Biochemist: The target is a lipocalin-like domain-containing protein from Bacteroidota.

Its sequence is: MKKIHLLAGALLLSGALFTACSDDDDAPNATTIEGTYELEEVNTAEATDFDMDGDSHIDQTEESNCYDSGRITINSDNTFTYVHTAILIDEATGQAGCANPVTLSGTWEAEGTGTDAILTLTYEDETGDNATAFVTKQGNKITWENDNILSRYPDRDAEGGAIYTPGSINYVYEK

The starting minibinder is: QKAKKYSKKEREEVKKERKEKEEKLLKEIEEYEKDNPDFFRKNNKQGPPGSTSRLEKLLKEAKQ

Predicted complex (target, then binder):
């Protein structure tokens, strides 16, 4: 164990202000496509108070921890892995829980730059059918928009029962 | 299967075809629900974006 390196970190607290400007090594996250992007936002068409704490949010990650393991991994061999996370509702009973995550894999291709790209994802969906998605990389974020006319998002009715409300869901992944 | 580059025009054509399929599926579900009012509610879990295959299969099986 280096006897002083832990203390040197503490001694540099005032000096950290000068090195913070030069410590932008996260620029590779913004300028490269490959990597693991963790799910950070699940934005529904309208705000919900799904956890019934009195505060409504567009971002359902503020309303549920069911999204904690969501991610997209973009590999340098042109493959990708996608872990889809969701709330699962039994509307007959109004009860909700977390769905088992769904893992999908396929291939990707990019158009644009590492900082501003459209990714085409080609994969087999959960039924084994071929699917294609177009997702947007901006900086260190990938946004996967779901404006499918059949899209519904978890919400609450006036009695507090869990329901699915029609509307879009947009997923933001960040590395 | 393999990913390829799509032009903006090609991406818009794919999105248009997808929307047409979605609209057709929604109409089929609404027709089925006239006699089976809970089908969509019981089967519309929040799935991966852009996929309707699960609902298509469930509807087909329910009608058989």
């Amino acid at each position: 164990m280096k006897k002083i390196h832990l203390l040197a970190g503490a001694l540099l607290l005032s000096g950290a202000l000068f090195t913070a400007c030069s410590d932008d090594d996260d620029a590779p996250n913004a300028t490269t496509i490959e990597g693991t992007y963790e799910l950070e936002e699940v934005n529904t068409a309208e705000a919900t108070d799904f956890d019934m704490d009195g505060d409504s949010h567009i971002d359902q990650t503020e309303e549920s921890n069911c999204y904690d393991s969501g991610r997209i991994t973009i590999n340098s061999d042109n493959t990708f892995t996608y872990v889809h996370t969701a709330i699962l509702i039994d509307e007959a009973t109004g009860q909700a829980g977390c769905a088992n995550p769904v893992t999908l894999s396929g291939t990707w291709e990019a158009e644009g730059t590492g900082t501003d790209a459209i990714l085409t994802l080609t994969y087999e969906d959960e039924t084994g059918d071929n699917a294609t998605a177009f997702v947007t990389k901006q900086g260190n974020k990938i946004t996967w928009e779901n404006d499918n006319i059949l899209s519904r998002y978890p919400d609450r009715d006036a009695e507090g029962g869990a329901i699915y409300t029609p509307g879009s869901i947009n997923y933001v992944y960040e590395k | 299967q393999k990913a390829k580059k799509y032009s903006k025009k090609e991406r818009e054509e794919v999105k248009k075809e997808r929307k047409e399929k979605e609209e057709k599926l929604l109409k089929e579900i609404e027709e089925y629900e006239k006699d089976n009012p809970d089908f969509f509610r019981k089967n519309n879990k929040q799935g991966p974006p852009g996929s309707t295959s699960r609902l298509e299969k469930l509807l087909k099986e329910a009608k058989q």

All structures and binding effects here are computed predictions, not laboratory measurements.

What does F40S/R41K do to the binder?

Structural biologist: It is expected to bind about equally well, so the start remains the running best. In the binder's central loop, F40 lies against target L150 and R152, whereas the small serine only grazes R152. K41 keeps arginine's positive charge and its contact with target E91. The contacts don't explain why losing the ring costs so little.

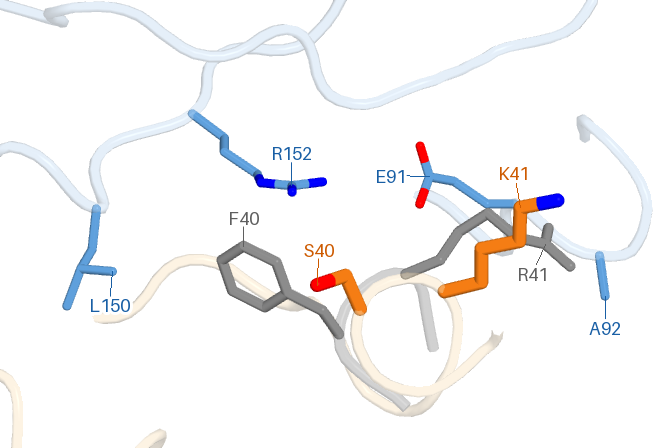
F40S/R41K near target E91, L150 and R152, with old side chains gray, new ones orange and target residues blue. Throughout, dashed lines are the polar contacts of just the one model drawn; some don't hold up in repeat predictions, and the text doesn't count them.

Biochemist: What about A3S/F40W/S51V?

Structural biologist: This mutant is expected to be a stronger binder and becomes the running best. S3 keeps alanine's contacts and adds hydrogen bonds to target T122 and the T120 backbone. W40 meets target L150 and R152 with a larger ring. V51 trades a hydrogen bond to target D125 for hydrophobic contact with L150, while binder T52 gains a hydrogen bond to target N148. Any of the changes could contribute.

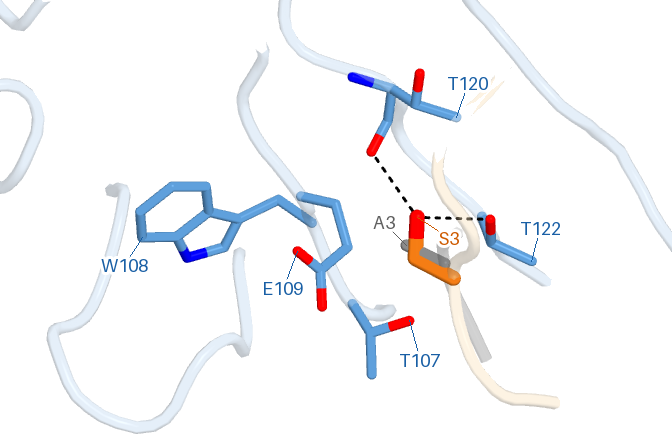
A3S beside target T107, W108, E109, T120 and T122.

Biochemist: How does Y6F/K42R compare?

Structural biologist: Expected binding is essentially unchanged, and the running best stays. F6 rests on target T120, T132 and F134 as tyrosine does, suggesting that the hydroxyl is dispensable. Binder position 42 stays positive and beside target E91.

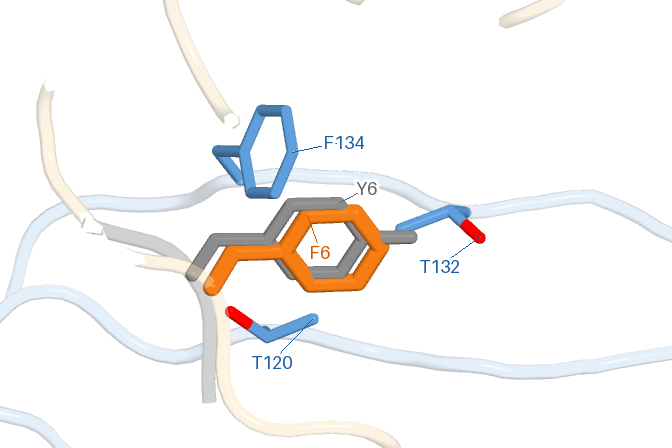
Y6F with target T120, T132 and F134.

Biochemist: And Y6H/L26Y?

Structural biologist: A weaker binder is expected, so neither change is kept. H6 loses tyrosine's hold on target T120, T132 and F134, perhaps because these strands favor a larger, less polar ring. In the first helix, Y26 still meets target I149 and L150, but nearby binder E22 loses contact with I149, including the hydrogen bond to its backbone. Either change could be responsible.

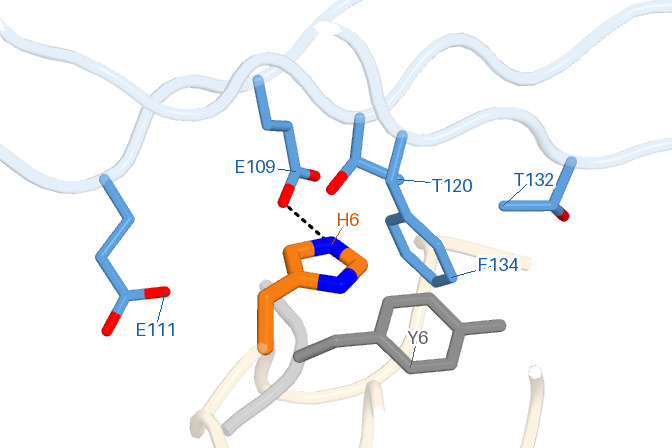
Y6H near target E109, E111, T120, T132 and F134.

Biochemist: What happens with K42H/K45L/L55Y?

Structural biologist: It is expected to be a comparable binder and is not carried forward. H42 stays against target E91, and Y55, in the second helix, preserves leucine's contact with target L150. Binder position 45 loses its charge and moves from target L88 to E126. Elsewhere in the loop, gains and losses may cancel.

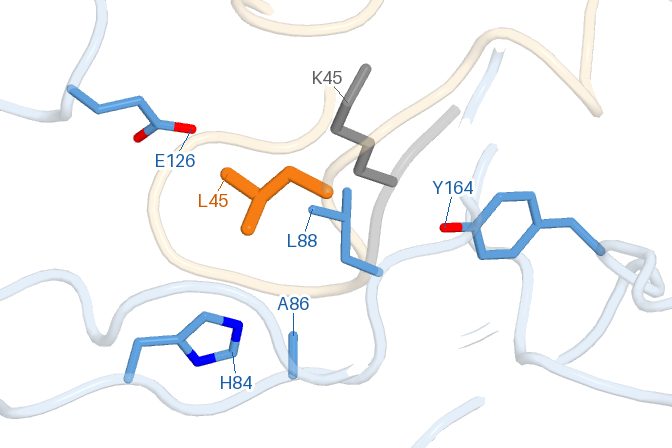
K45L among target H84, A86, L88, E126 and Y164.

Biochemist: What is the prediction for P49A/R54S?

Structural biologist: It is expected to be a stronger binder and takes over as the running best. A49 retains proline's contacts with target Y82 and W144 and adds Y123, while binder P48 also reaches Y82. Removing proline's backbone constraint may let the loop settle among these aromatic residues. S54 gives up a salt bridge to target E126 and only brushes T127. The effects of the two changes can't be separated.

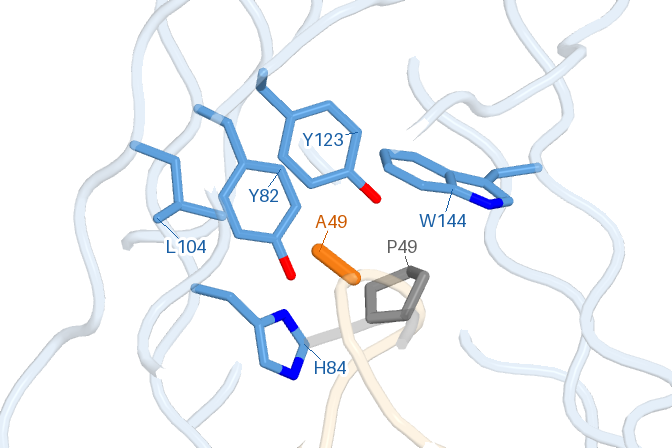
P49A among target Y82, H84, L104, Y123 and W144.

Biochemist: How does P48Y/T52A fare?

Structural biologist: This is expected to be a much weaker binder, so the running best stands. P48 sits against target Y82, W144 and Y171, but the bulkier tyrosine lies by H84 and L104 and hydrogen-bonds to E126. A52 has no hydroxyl to bond with target N148 and hardly reaches L150. Both the loop's fit and the second helix's anchoring may suffer.

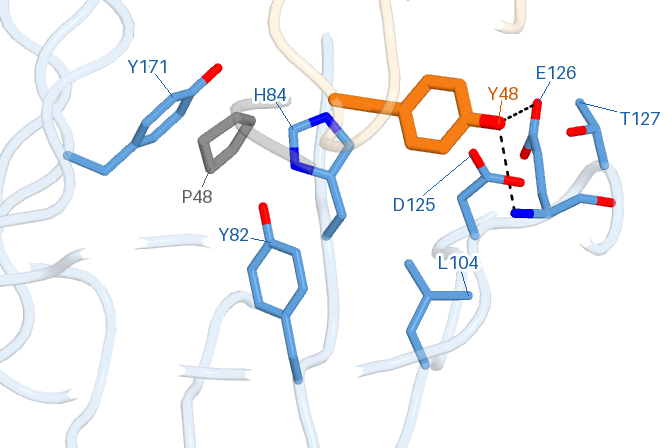
P48Y with target Y82, H84, L104, E126 and Y171.

Biochemist: What about R41K/N43I?

Structural biologist: A stronger binder is expected, making this the running best. I43 replaces a backbone hydrogen bond to target Y164 with packing, which suits a hydrophobic side chain beside a ring. Binder A49 also gains a backbone hydrogen bond to target Y123. Binder position 41 only skims the target before and after. I43 seems the likelier contributor, though no mutant isolates it.

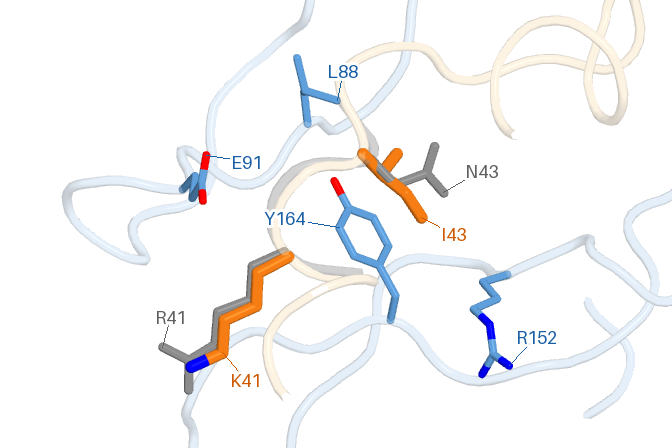
R41K/N43I near target L88, E91, R152 and Y164.

Biochemist: And E23G/Q46K?

Structural biologist: The mutant is expected to be a far weaker binder and is set aside. G23 loses most of glutamate's contact with target I149, and glycine may destabilize the first helix. K46 leaves target A86 for V102, a backbone hydrogen bond to Y82 and a salt bridge with E126. Meanwhile, binder K45 loses E126 and binder K42 loses its salt bridge to target E91, so the new interactions may come at the loop's expense.

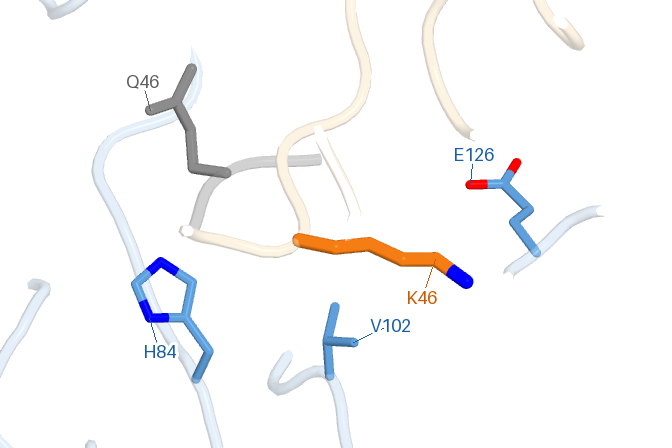
Q46K near target H84, V102 and E126, with the old binder laid onto the new pose.

Biochemist: What does W40S/A49P do?

Structural biologist: It is expected to give a much weaker binder, so W40 and A49 stay. S40 loses the ring's contact with target R152. P49 still meets target Y82, Y123 and W144 and adds L104, but the backbone hydrogen bond to Y123 disappears, consistent with proline lacking an amide hydrogen. Serine is tolerated in F40S/R41K, which points toward proline, although that background differs.

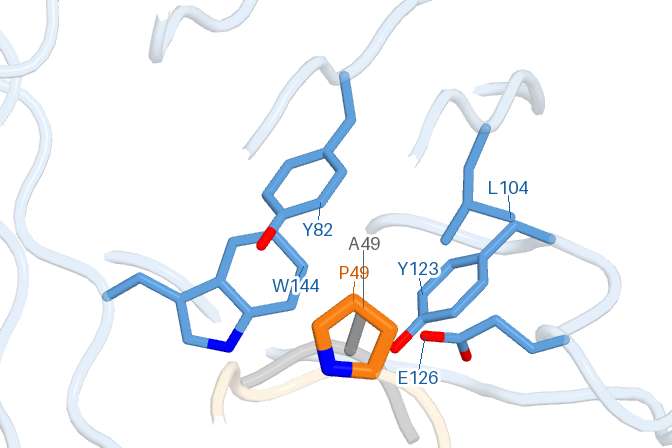
A49P among target Y82, L104, Y123, E126 and W144.

Biochemist: How about E22D/I43Q?

Structural biologist: The expectation is a weaker binder, and neither change is adopted. E22 hydrogen-bonds to target N148 and the I149 backbone, while the shorter aspartate retains only contact with L150, suggesting that reach matters. Binder V51 and T52 also lose their links to N148. Q43 exchanges packing against target Y164 for a backbone hydrogen bond, which may add to the cost.

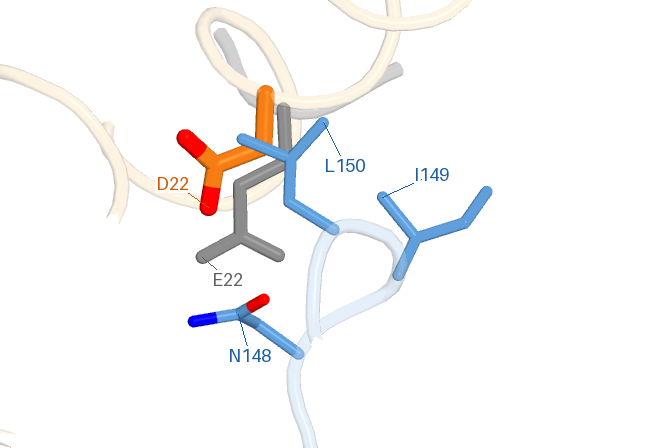
E22D beside target N148, I149 and L150.

Biochemist: What comes of R11K/W40Y/K57R?

Structural biologist: A far weaker binder is expected, leaving the running best in place. K11 keeps the salt bridge to target E111 and contact with F134 but loses I118. Y40 still meets target R152. R57 leaves target T127 to pair with E126, while binder K45 loses E126 and binder K42 loses its bridge to target E91. Even conservative changes can evidently rearrange a modelled charge network.

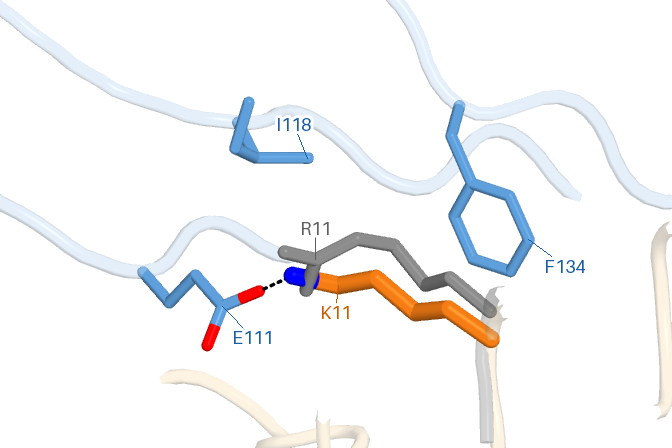
R11K with target E111, I118 and F134.

Biochemist: And K4Q/L25A?

Structural biologist: It is expected to be a much weaker binder and is dropped. K4 has no lasting target contact, and Q4 only grazes target E109 and T120. A25 loses leucine's contact with target L150. The binder shifts, with L26 leaving target L150 and I43 leaving target Y164. Lost hydrophobic bulk is a plausible cause, though Q4 may contribute.

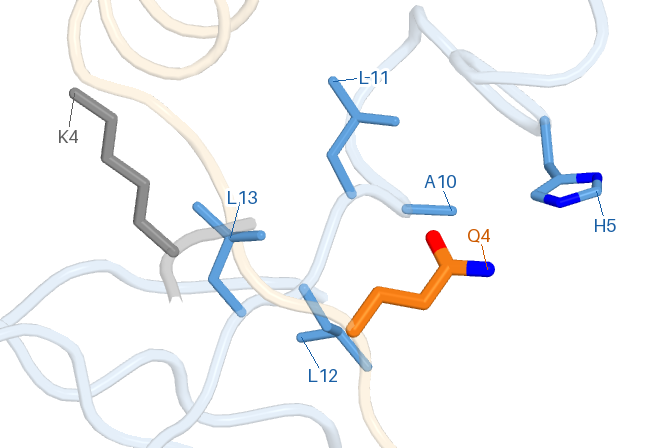
K4Q with target H5, A10, L11, L12 and L13, with the old binder superimposed on the new pose.

Biochemist: How does L26I/S53Y compare?

Structural biologist: This mutant is expected to be a far weaker binder, so the running best holds. I26 keeps target L150 but loses I149, and binder E22 and L25 both slip off L150. Y53 abandons serine's hydrogen bond to target D125 and contact with T127, reaching A131 and bonding to the T132 backbone instead. Altered branching at 26 or added bulk at 53 may unseat the helices.

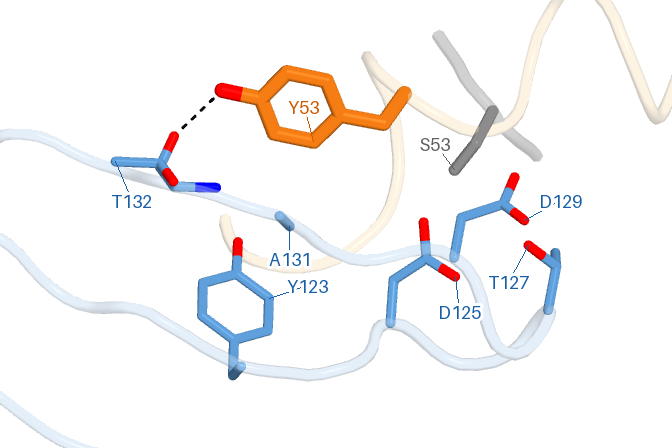
S53Y near target D125, T127, A131 and T132.

Biochemist: What about L55R/K57H?

Structural biologist: A much weaker binder is expected, and the changes are discarded. R55 still meets target L150 and H57 still meets target T127, although binder E22 loses L150. The contacts explain little of so large a drop. Since tyrosine at 55 is tolerated in another mutant, placing a charge against hydrophobic L150 may be the problem.

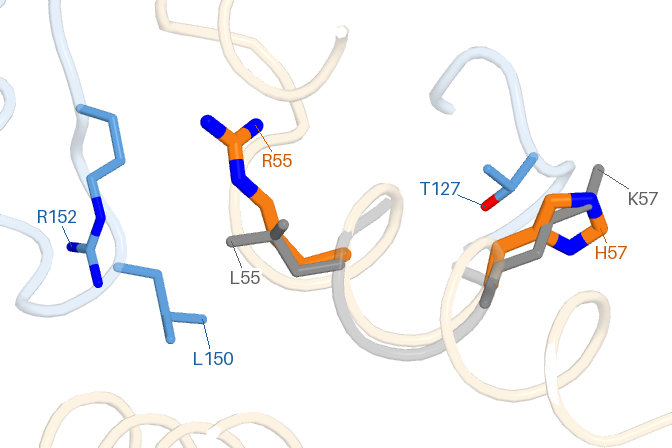
L55R/K57H beside target T127, L150 and R152.

Biochemist: What happens with K19R/E22H?

Structural biologist: It is expected to be a far weaker binder and is not kept. R19 loses lysine's salt bridge to target D147 and the hydrogen bond to that residue's backbone. H22 stays against target N148, I149 and L150 but lacks glutamate's hydrogen bonds. Together they probably loosen the first helix from this target loop.

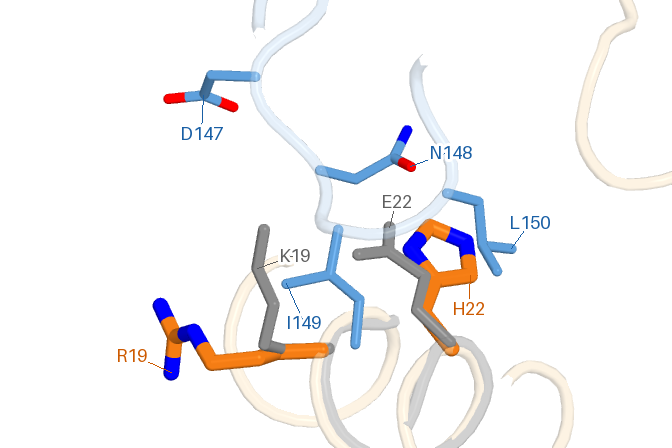
K19R/E22H with target D147, N148, I149 and L150.

Biochemist: Which design is best overall?

Structural biologist: The one carrying A3S/F40W/R41K/N43I/P49A/S51V/R54S. It is expected to be a much stronger binder than the start, and its interface is confidently predicted.

Its sequence is: QKSKKYSKKEREEVKKERKEKEEKLLKEIEEYEKDNPDFWKKINKQGPAGVTSSLEKLLKEAKQ

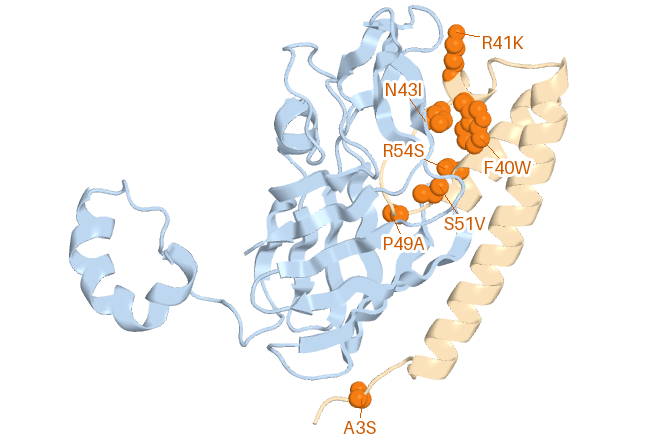
The whole final complex, with the target pale blue, the binder pale orange and side chains that differ from the start as orange spheres.

Biochemist: What does this target want from a binder?

Structural biologist: The changes come in groups, so preferences at single positions are inferences. The predictions favor hydrophobic cover for target I149 and L150 from binder L25, L26, V51 and L55. Around that, they favor polar side chains with suitable reach: binder K19 for target D147, binder E22 and T52 for target N148, and a small S53 for target D125.

On the target's strands, they favor tyrosine or phenylalanine at binder position 6 against target F134, with binder R11 pairing with target E111. In the binder's central loop, they favor compact P48 and A49 among target Y82, Y123, W144 and Y171, a hydrophobic I43 against target Y164, and a positive K42 by target E91. Binder W40 covers target R152, though the need for a ring there is less certain.

The predictions argue against histidine at binder position 6, a shorter acid or histidine at 22, glycine at 23, trimming L25, bulky rings at 48 or 53, proline at 49, and positive charge at 46 or 55. They also caution against gaining a salt bridge at the cost of established contacts.